# Substitutions in a nanobody designed against an EF-Tu/IF-2/RF-3 family GTPase

The target was an EF-Tu/IF-2/RF-3 family GTPase from Gammaproteobacteria.

Target sequence: PERVIDKPFLLPIEDVFSISGRGTVVTGRVERGIIKVGEEVEIVGIKETQKSTCTGVEMFRKLLDEGRAGENVGVLLRGIKREEIERGQVLAKPGTIKPHTKFESEVYI

Starting nanobody, numbered sequentially rather than by an antibody scheme: DVQLQESGGGLVQAGGSLRLSCAASGSLLSFLSVGWWRQAPGKEREFVARINILGIIELADSVKGRFTISIDSAENTLALQMNRLKPEDTAVYYCFAFSSSDYWGQGTQVTVSS

Computed backbone of the complex, before any changes:
């Protein structure tokens, strides 16, 4: 069976913050895959899908190169306002989660 | 399984101070948030303070200016410094950590006498 870390990146968003000088950060546990600084992500669910870039991965003020399945992280997002994201959405590898999908594994259950 | 163990509770006179500590079996810095809740007799458990994975601190209005929350990463302990204690602060204080699930300590009694 495929390991969870080898699957496409998925992070259910638990909270969203605006940090002065750094922008919008989402927090959550990486459910599968890996997110690396510089990679594109989609914000999916509830609202129309938006695209962004991961500009940083953070754990308790330490900047990391990546976040792996099983880890809790903050993910810094380029060009997205705090008001444009909400708890219940997911960050995902582009093209791997479709809006209005009724597959529970695709909707982070 | 994550285990949390509180210490530092006790009896103190109003106006006094206590420092609570919580030791964790895993790294406190790896949770989405860690903090303290309390429960007085006959009341529901209520939020006191937390630090999240971004270092953002939240305090309940009733303890702002009196309580301070911190993490000692070298000792892997979560602390709650409680100053200017009031009889209303009497409660069992629980260490709390959140990742995908809630994790609770067993509680430590704080009693503030007038």
């Amino acid at each position: 069976p495929e390991r969870v870390i080898d699957k496409p990146f998925l992070l259910p968003i638990e909270d969203v913050f605006s940090i002065s000088g750094r922008g919008t950060v989402v927090t959550g546990r990486v459910e599968r895959g890996i997110i690396k600084v510089g990679e594109e992500v989609e914000i999916v669910g509830i609202k129309e899908t938006q695209k962004s870039t991961c500009t940083g991965v953070e754990m308790f003020r330490k900047l990391l190169d990546e976040g792996r399945a099983g880890e809790n992280v903050g993910v810094l997002l380029r060009g997205i306002k705090r008001e444009e994201i909400e708890r219940g959405q997911v960050l995902a590898k582009p093209g791997t989660i479709k809006p209005h999908t009724k597959f529970e594994s695709e909707v982070y259950i | 399984d994550v285990q949390l163990q509180e210490s530092g509770g006790g009896l103190v006179q109003a106006g006094g101070s206590l420092r609570l500590s919580c030791a964790a079996s895993g790294s406190l810095l790896s949770f989405l948030s860690v903090g303290w809740w309390r429960q007085a007799p006959g009341k529901e458990r209520e939020f006191v303070a937390r630090i999240n994975i971004l270092g953002i601190i939240e305090l309940a209005d009733s303890v702002k200016g009196r309580f301070t929350i911190s993490i000692d990463s070298a000792e892997n302990t979560l602390a709650l410094q409680m100053n200017r204690l009031k009889p209303e602060d009497t409660a069992v204080y629980y260490c709390f950590a959140f990742s995908s699930s809630d994790y609770w300590g067993q509680g430590t009694q704080v009693t503030v006498s007038s």

All structures and effects on binding were computed predictions, presumably reasonable but not measured.

## Round 1: Phe31 to Met and Asn52 to Asp

Once Phe31 to Met in CDR1 and Asn52 to Asp in CDR2 were introduced, the nanobody became a far weaker predicted binder than the starting design. Originally, Phe31 had grazed target Asn72, and Asn52 had grazed target Phe17 and Phe60. The variant could not be placed reliably on the target, and neither substitution could be singled out. The starting design remained the template, the best design so far.

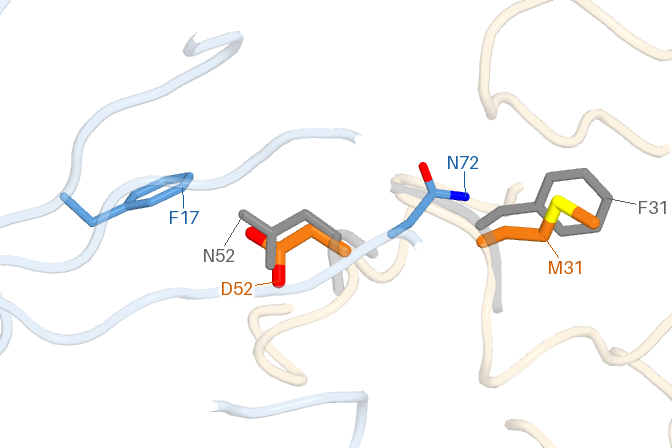
Binder Phe31 to Met and Asn52 to Asp, with old side chains in gray, new ones in orange, and target Phe17 and Asn72 in blue. Each close-up shows one of several predicted models, with close polar atoms joined by dashes; the discussion ignores those that don't recur across predictions.

## Round 2: Ile53 to Tyr and Phe98 to His

The binder with Ile53 to Tyr in CDR2 and Phe98 to His in CDR3 was predicted to underperform the template by a wide margin. Ile53 had packed against target Thr27, Met59, Asn72 and Val73 and shared a backbone hydrogen bond with target Phe60, whereas Phe98 had only brushed target Glu14. No dependable binding mode emerged. Tyrosine may have been too bulky for so enclosed a position, although its effect was not isolated.

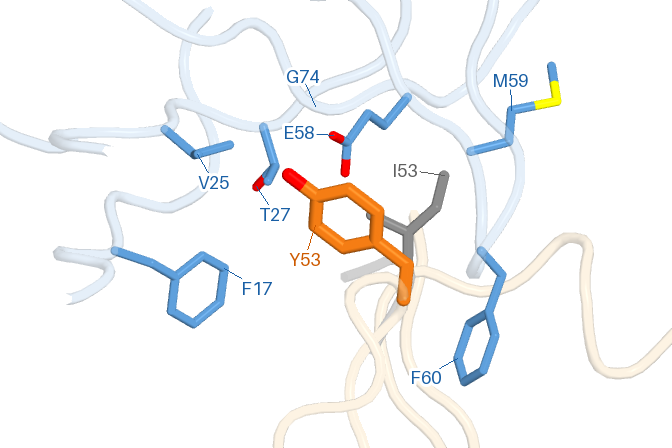
Binder Ile53 to Tyr among target residues including Thr27, Met59 and Phe60.

## Round 3: Leu29 to Met and Phe31 to Pro

Under Leu29 to Met and Phe31 to Pro, both in CDR1, predicted binding was worse. Leu29 had rested on target Phe60, but methionine found no consistent partner. Pro31 lay marginally against target Phe60 and Asn72, and binder Ser30 gained packing with target Met59. Either the lost leucine contact or proline's restriction of the loop backbone could have been responsible.

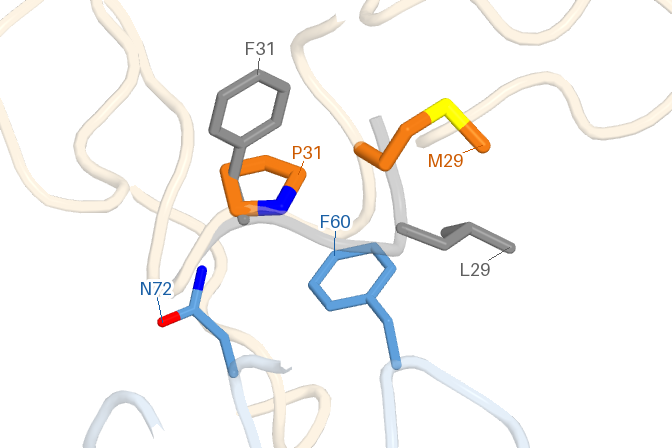
Binder Leu29 to Met and Phe31 to Pro, with target Phe60 and Asn72.

## Round 4: Phe31 to Leu and Gly55 to Asp

Once Phe31 to Leu in CDR1 and Gly55 to Asp in CDR2 were introduced, the nanobody was predicted to bind more tightly. Gly55 had scarcely reached target Phe60 and Arg61, whereas Asp55 packed against that arginine and formed a salt bridge with it. Leu31 stayed peripheral, skimming target Phe60 and Asn72. The new charge pair offered a plausible explanation, but neither substitution was tested alone. Both were carried forward in the new template.

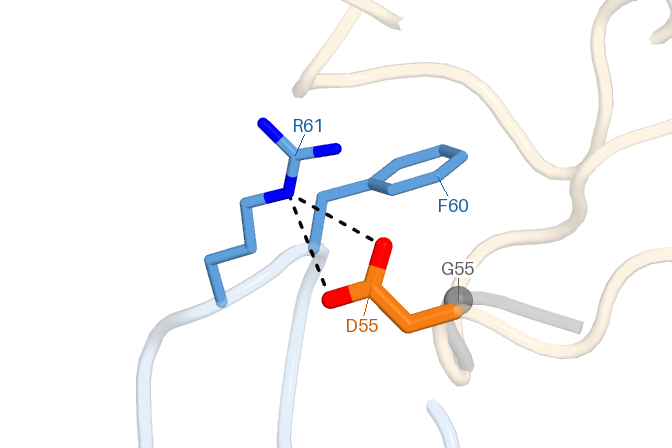
Binder Gly55 to Asp beside target Phe60 and Arg61.

## Round 5: Asn52 to Val

The binder with Asn52 to Val was predicted to outbind the template. In CDR2, asparagine had made only glancing contact with target Phe17 and Phe60, while valine packed against Phe17. A compact nonpolar side chain probably suited this aromatic surface better than an amide.

Other contacts shifted as well. Binder Arg50 gained a salt bridge with target Asp15, and binder framework residue Ile71 gained packing with target Arg61. Binder Leu54 left target Phe17 and Thr27 and reached Leu76, while binder Ile53 lost its contact with target Thr27. This variant became the template.

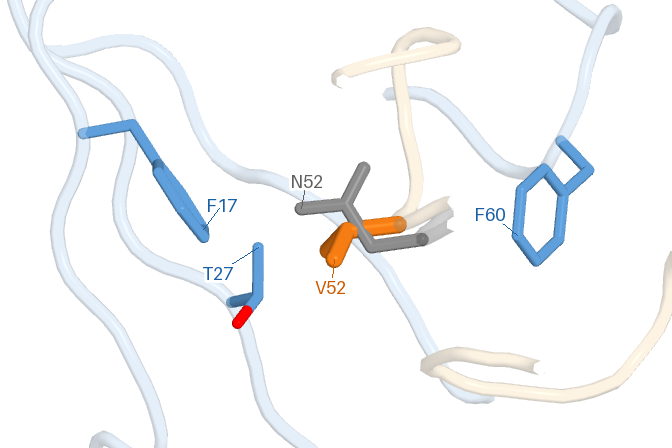
Binder Asn52 to Val, with target Phe17, Thr27 and Phe60.

## Round 6: Leu54 to Ile

Under Leu54 to Ile in CDR2, computed binding was far worse. Leucine had contacted target Ile19, Val25, Glu58, Gly74 and Leu76, and isoleucine no longer reached Gly74 or Leu76. Binder Ile71 also lost its packing with target Arg61. Renewed contact between binder Ile53 and target Thr27 did not compensate, nor did a hydrogen bond from binder Asp55 to the backbone of target Arg61. Since the two side chains are isomers, this site apparently depended on shape, favoring a branch farther from the backbone.

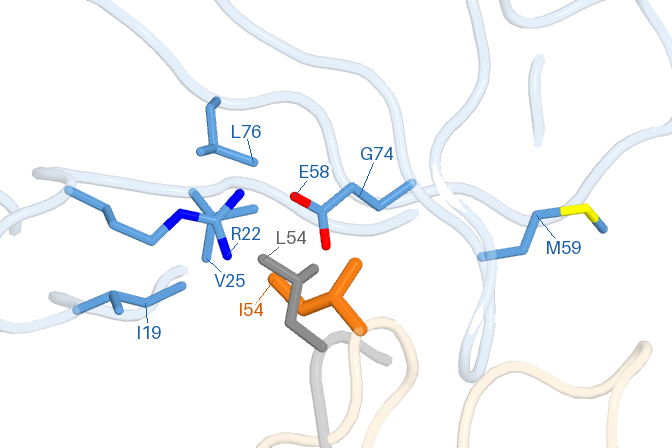
Binder Leu54 to Ile among target residues including Ile19, Val25, Glu58, Gly74 and Leu76.

## Round 7: Ser33 to Asn

Once Ser33 to Asn was introduced in CDR1, the nanobody became a much weaker binder in the prediction. Serine had been only just in contact with target Phe60, and the variant had no well-defined placement. That faint contact did not explain so large a loss, though there may have been little room for a longer side chain.

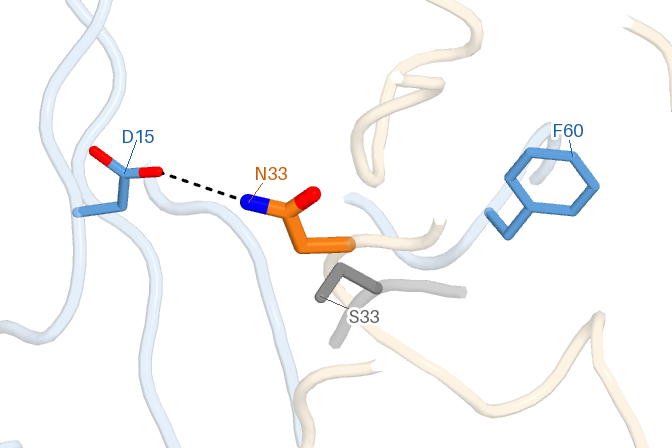
Binder Ser33 to Asn, with target Asp15 and Phe60.

## Round 8: Ser30 to Ala and Leu32 to Phe

The binder with Ser30 to Ala and Leu32 to Phe, both in CDR1, fell far short of the template in predicted binding. Ser30 had made a backbone hydrogen bond to target Asn72, and Leu32 had lain against target Glu14, Thr27, Gly28 and Asn72. The new complex was too uncertain to interpret. Alanine can in principle preserve a backbone bond, so crowding by the phenyl ring seemed the likelier cause, but the two were not separated.

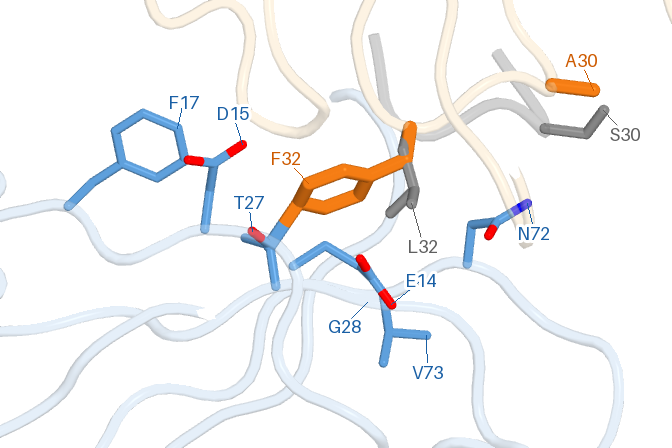
Binder Ser30 to Ala and Leu32 to Phe near target residues including Glu14, Thr27, Gly28 and Asn72.

## Round 9: Val52 to Ile

Under Val52 to Ile in CDR2, modelled binding was worse. Both side chains packed against target Phe17, so the added carbon brought no new partner. Meanwhile, binder Ile71 lost its packing with target Arg61, and binder Ser99 lost its hydrogen bond to target Asn72. The larger residue may have nudged the nanobody out of position, suggesting that size mattered here alongside hydrophobicity.

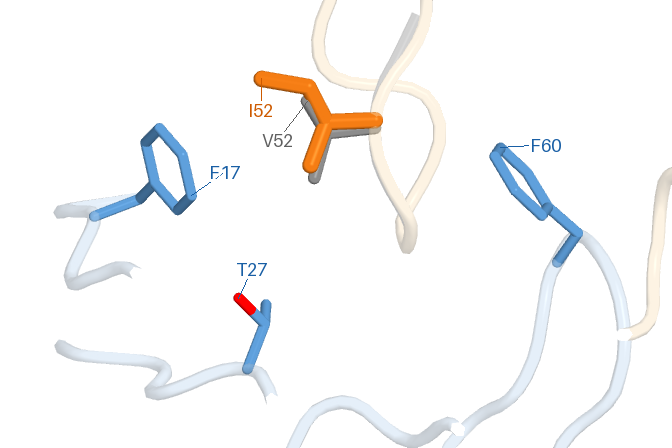
Binder Val52 to Ile, with target Phe17, Thr27 and Phe60.

## Round 10: Leu29 to Phe

Once Leu29 to Phe was introduced in CDR1, the nanobody was expected to bind far more weakly. Phenylalanine kept leucine's contact with target Phe60 and extended to target Arg61, which also gained a hydrogen bond with binder Ser73. However, binder Ile71 lost its packing against both target residues and its backbone hydrogen bond to Arg61. The ring appeared to make its contacts at the expense of more valuable framework interactions.

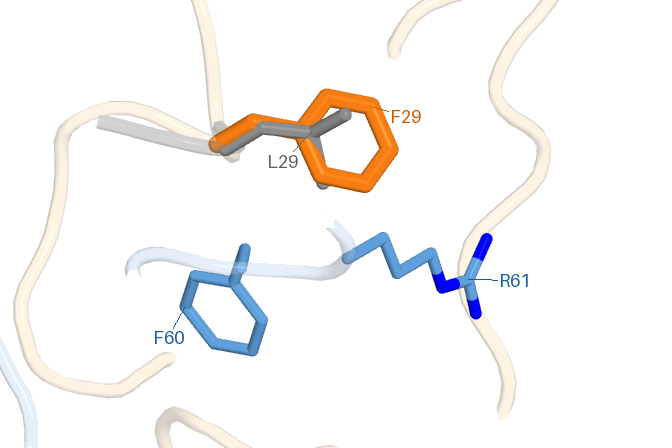
Binder Leu29 to Phe beside target Phe60 and Arg61.

## Round 11: Ser100 to Val

The binder with Ser100 to Val in CDR3 was predicted to trail the template badly. Serine had only skirted target Arg29, and no reliable arrangement was found with valine. The contacts left this result unexplained, although a branched, nonpolar residue may have disturbed the loop.

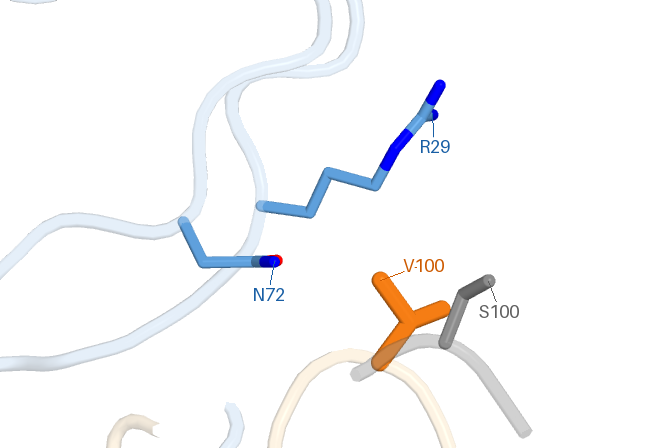
Binder Ser100 to Val, with target Arg29 and Asn72.

## Round 12: Ile53 to Leu

Under Ile53 to Leu in CDR2, predicted binding was much worse. In the template, isoleucine nestled against target Met59, Phe60, Asn72 and Val73, whereas the leucine variant could not be positioned with confidence. Size and hydrophobicity were essentially unchanged, which pointed to a need for isoleucine's particular shape. The tyrosine variant in round 2 was consistent with that reading.

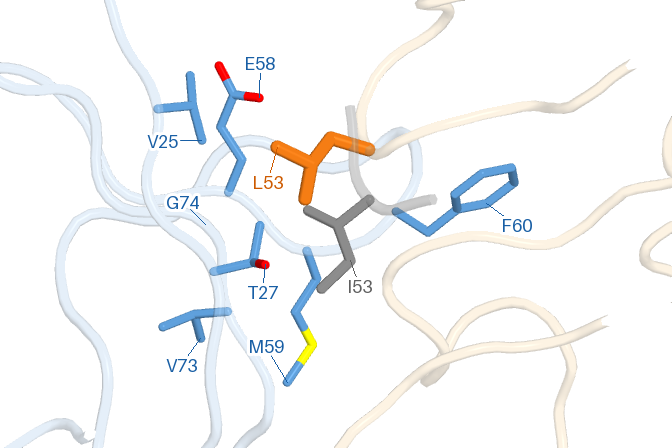
Binder Ile53 to Leu among target residues including Met59, Phe60 and Val73.

## Round 13: Leu32 to Val and Ile56 to Val

Once Leu32 to Val in CDR1 and Ile56 to Val in CDR2 were introduced, the nanobody became a far weaker predicted binder. Leu32 had covered target Glu14, Thr27, Gly28 and Asn72, and Ile56 had covered target Phe17 and Ile19. No trustworthy complex was obtained. Shortening both side chains may have loosened packing across the target's strands, but this round could not apportion the loss.

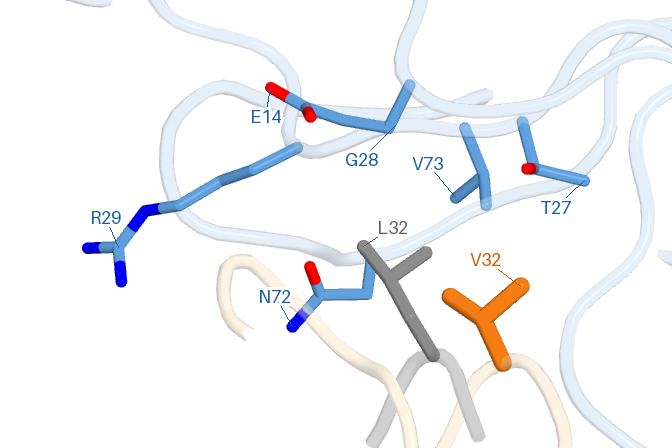
Binder Leu32 to Val near target residues including Glu14, Thr27, Gly28 and Asn72.

## Round 14: Leu31 to Phe and Ser99 to Gly

The binder with Leu31 to Phe in CDR1 and Ser99 to Gly in CDR3 greatly underperformed the template in computed binding. Leu31 had lightly touched target Phe60 and Asn72, while Ser99 had hydrogen-bonded to that asparagine. The variant's orientation was unresolved. Because the starting design had accommodated Phe31, suspicion fell on glycine, which lacks a hydroxyl and makes loops more flexible, though it was never tested alone.

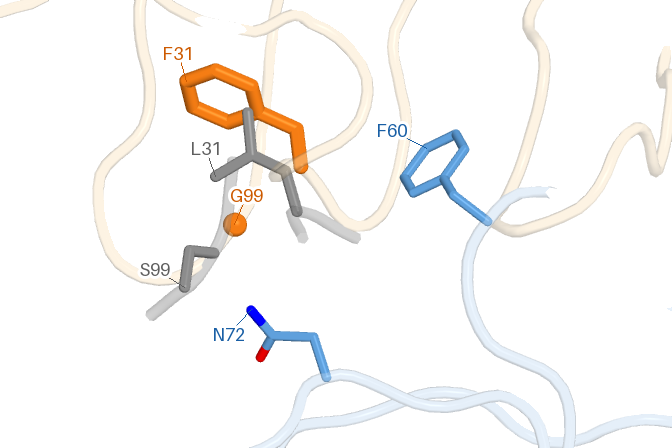
Binder Leu31 to Phe and Ser99 to Gly, with target Phe60 and Asn72.

## Round 15: Leu32 to Arg

Under Leu32 to Arg in CDR1, binding was predicted to be far worse. Arginine retained packing with target Glu14, Gly28 and Asn72, adding a salt bridge to Glu14 and a hydrogen bond to Asn72, but it lost leucine's contact with target Thr27. The polar bonds probably could not repay the poorer fit and the cost of drawing a charged group out of water.

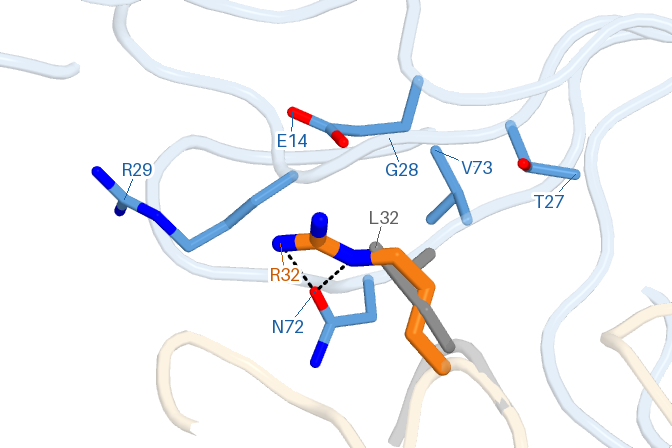
Binder Leu32 to Arg among target residues including Glu14, Thr27, Arg29 and Asn72.

## Round 16: Ile56 to Val

Once Ile56 to Val was introduced alone in CDR2, the nanobody became a weaker modelled binder. Valine still contacted target Phe17 and Ile19, presumably with less nonpolar surface, and binder Ile71 lost its packing with target Arg61. The decline was milder than in round 13, implying that Leu32 to Val had added to the loss there.

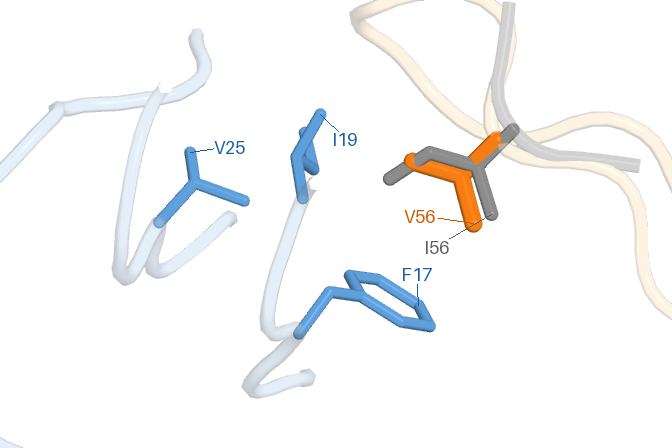
Binder Ile56 to Val, with target Phe17, Ile19 and Val25.

## Round 17: Leu29 to Arg

The binder with Leu29 to Arg in CDR1 was predicted to fall far below the template. Arginine exchanged leucine's packing against target Phe60 for a hydrogen bond to that residue's backbone and contact with target Met59. Binder Ile53 gained contact with target Glu58, but binder Ser99 lost its hydrogen bond to target Asn72. Together with the methionine and phenylalanine variants, this suggested that position 29 needed to cover the target's Phe60 ring without disturbing other contacts.

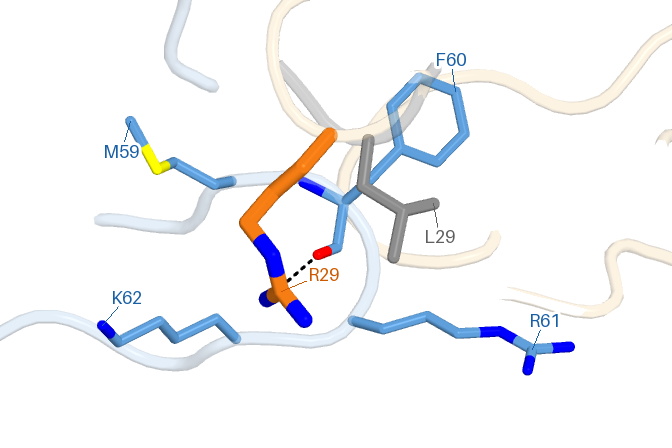
Binder Leu29 to Arg, with target Met59, Phe60, Arg61 and Lys62.

## Final design and preferences of the target

The best design was the template from round 5, carrying Phe31 to Leu, Asn52 to Val and Gly55 to Asp. It was predicted to bind far better than the starting nanobody, and its interface was modelled with moderate confidence.

Final sequence: DVQLQESGGGLVQAGGSLRLSCAASGSLLSLLSVGWWRQAPGKEREFVARIVILDIIELADSVKGRFTISIDSAENTLALQMNRLKPEDTAVYYCFAFSSSDYWGQGTQVTVSS

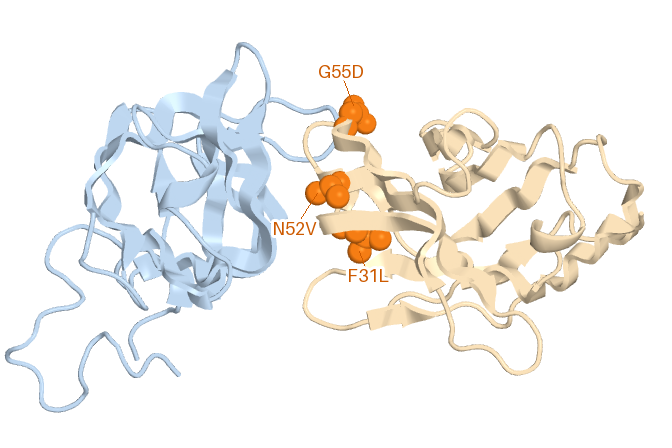
The whole final complex, with the target in pale blue, the binder in pale orange and side chains that differ from the start as orange spheres.

The predictions favored an interface carried by closely fitted aliphatic side chains in CDR1 and CDR2. Binder Leu29, Ile51, Ile53 and framework Ile71 gathered around target Phe60, while binder Leu32 lay over target Thr27 and Gly28. Binder Val52 and Ile56 covered target Phe17, and binder Leu54 reached target Gly74 and Leu76.

Polar contacts complemented this packing. The favored design paired binder Asp55 with target Arg61 and binder Arg50 with target Asp15, and held target Asn72 through hydrogen bonds from binder Ser30 and Ser99. Binder Arg50, Ile51 and Ile71 were never varied, so their roles were inferred from contacts alone.

The predictions argued against exchanging leucine and isoleucine at binder positions 53 and 54, enlarging Val52, shortening Ile56, or placing arginine or an aromatic ring at 29 or 32, although the ring at 32 was tested only in combination. They also favored keeping the small serines at 33 and 100 despite their faint contacts. Added salt bridges and hydrogen bonds did not raise predicted affinity when the substituted residue gave up its established packing.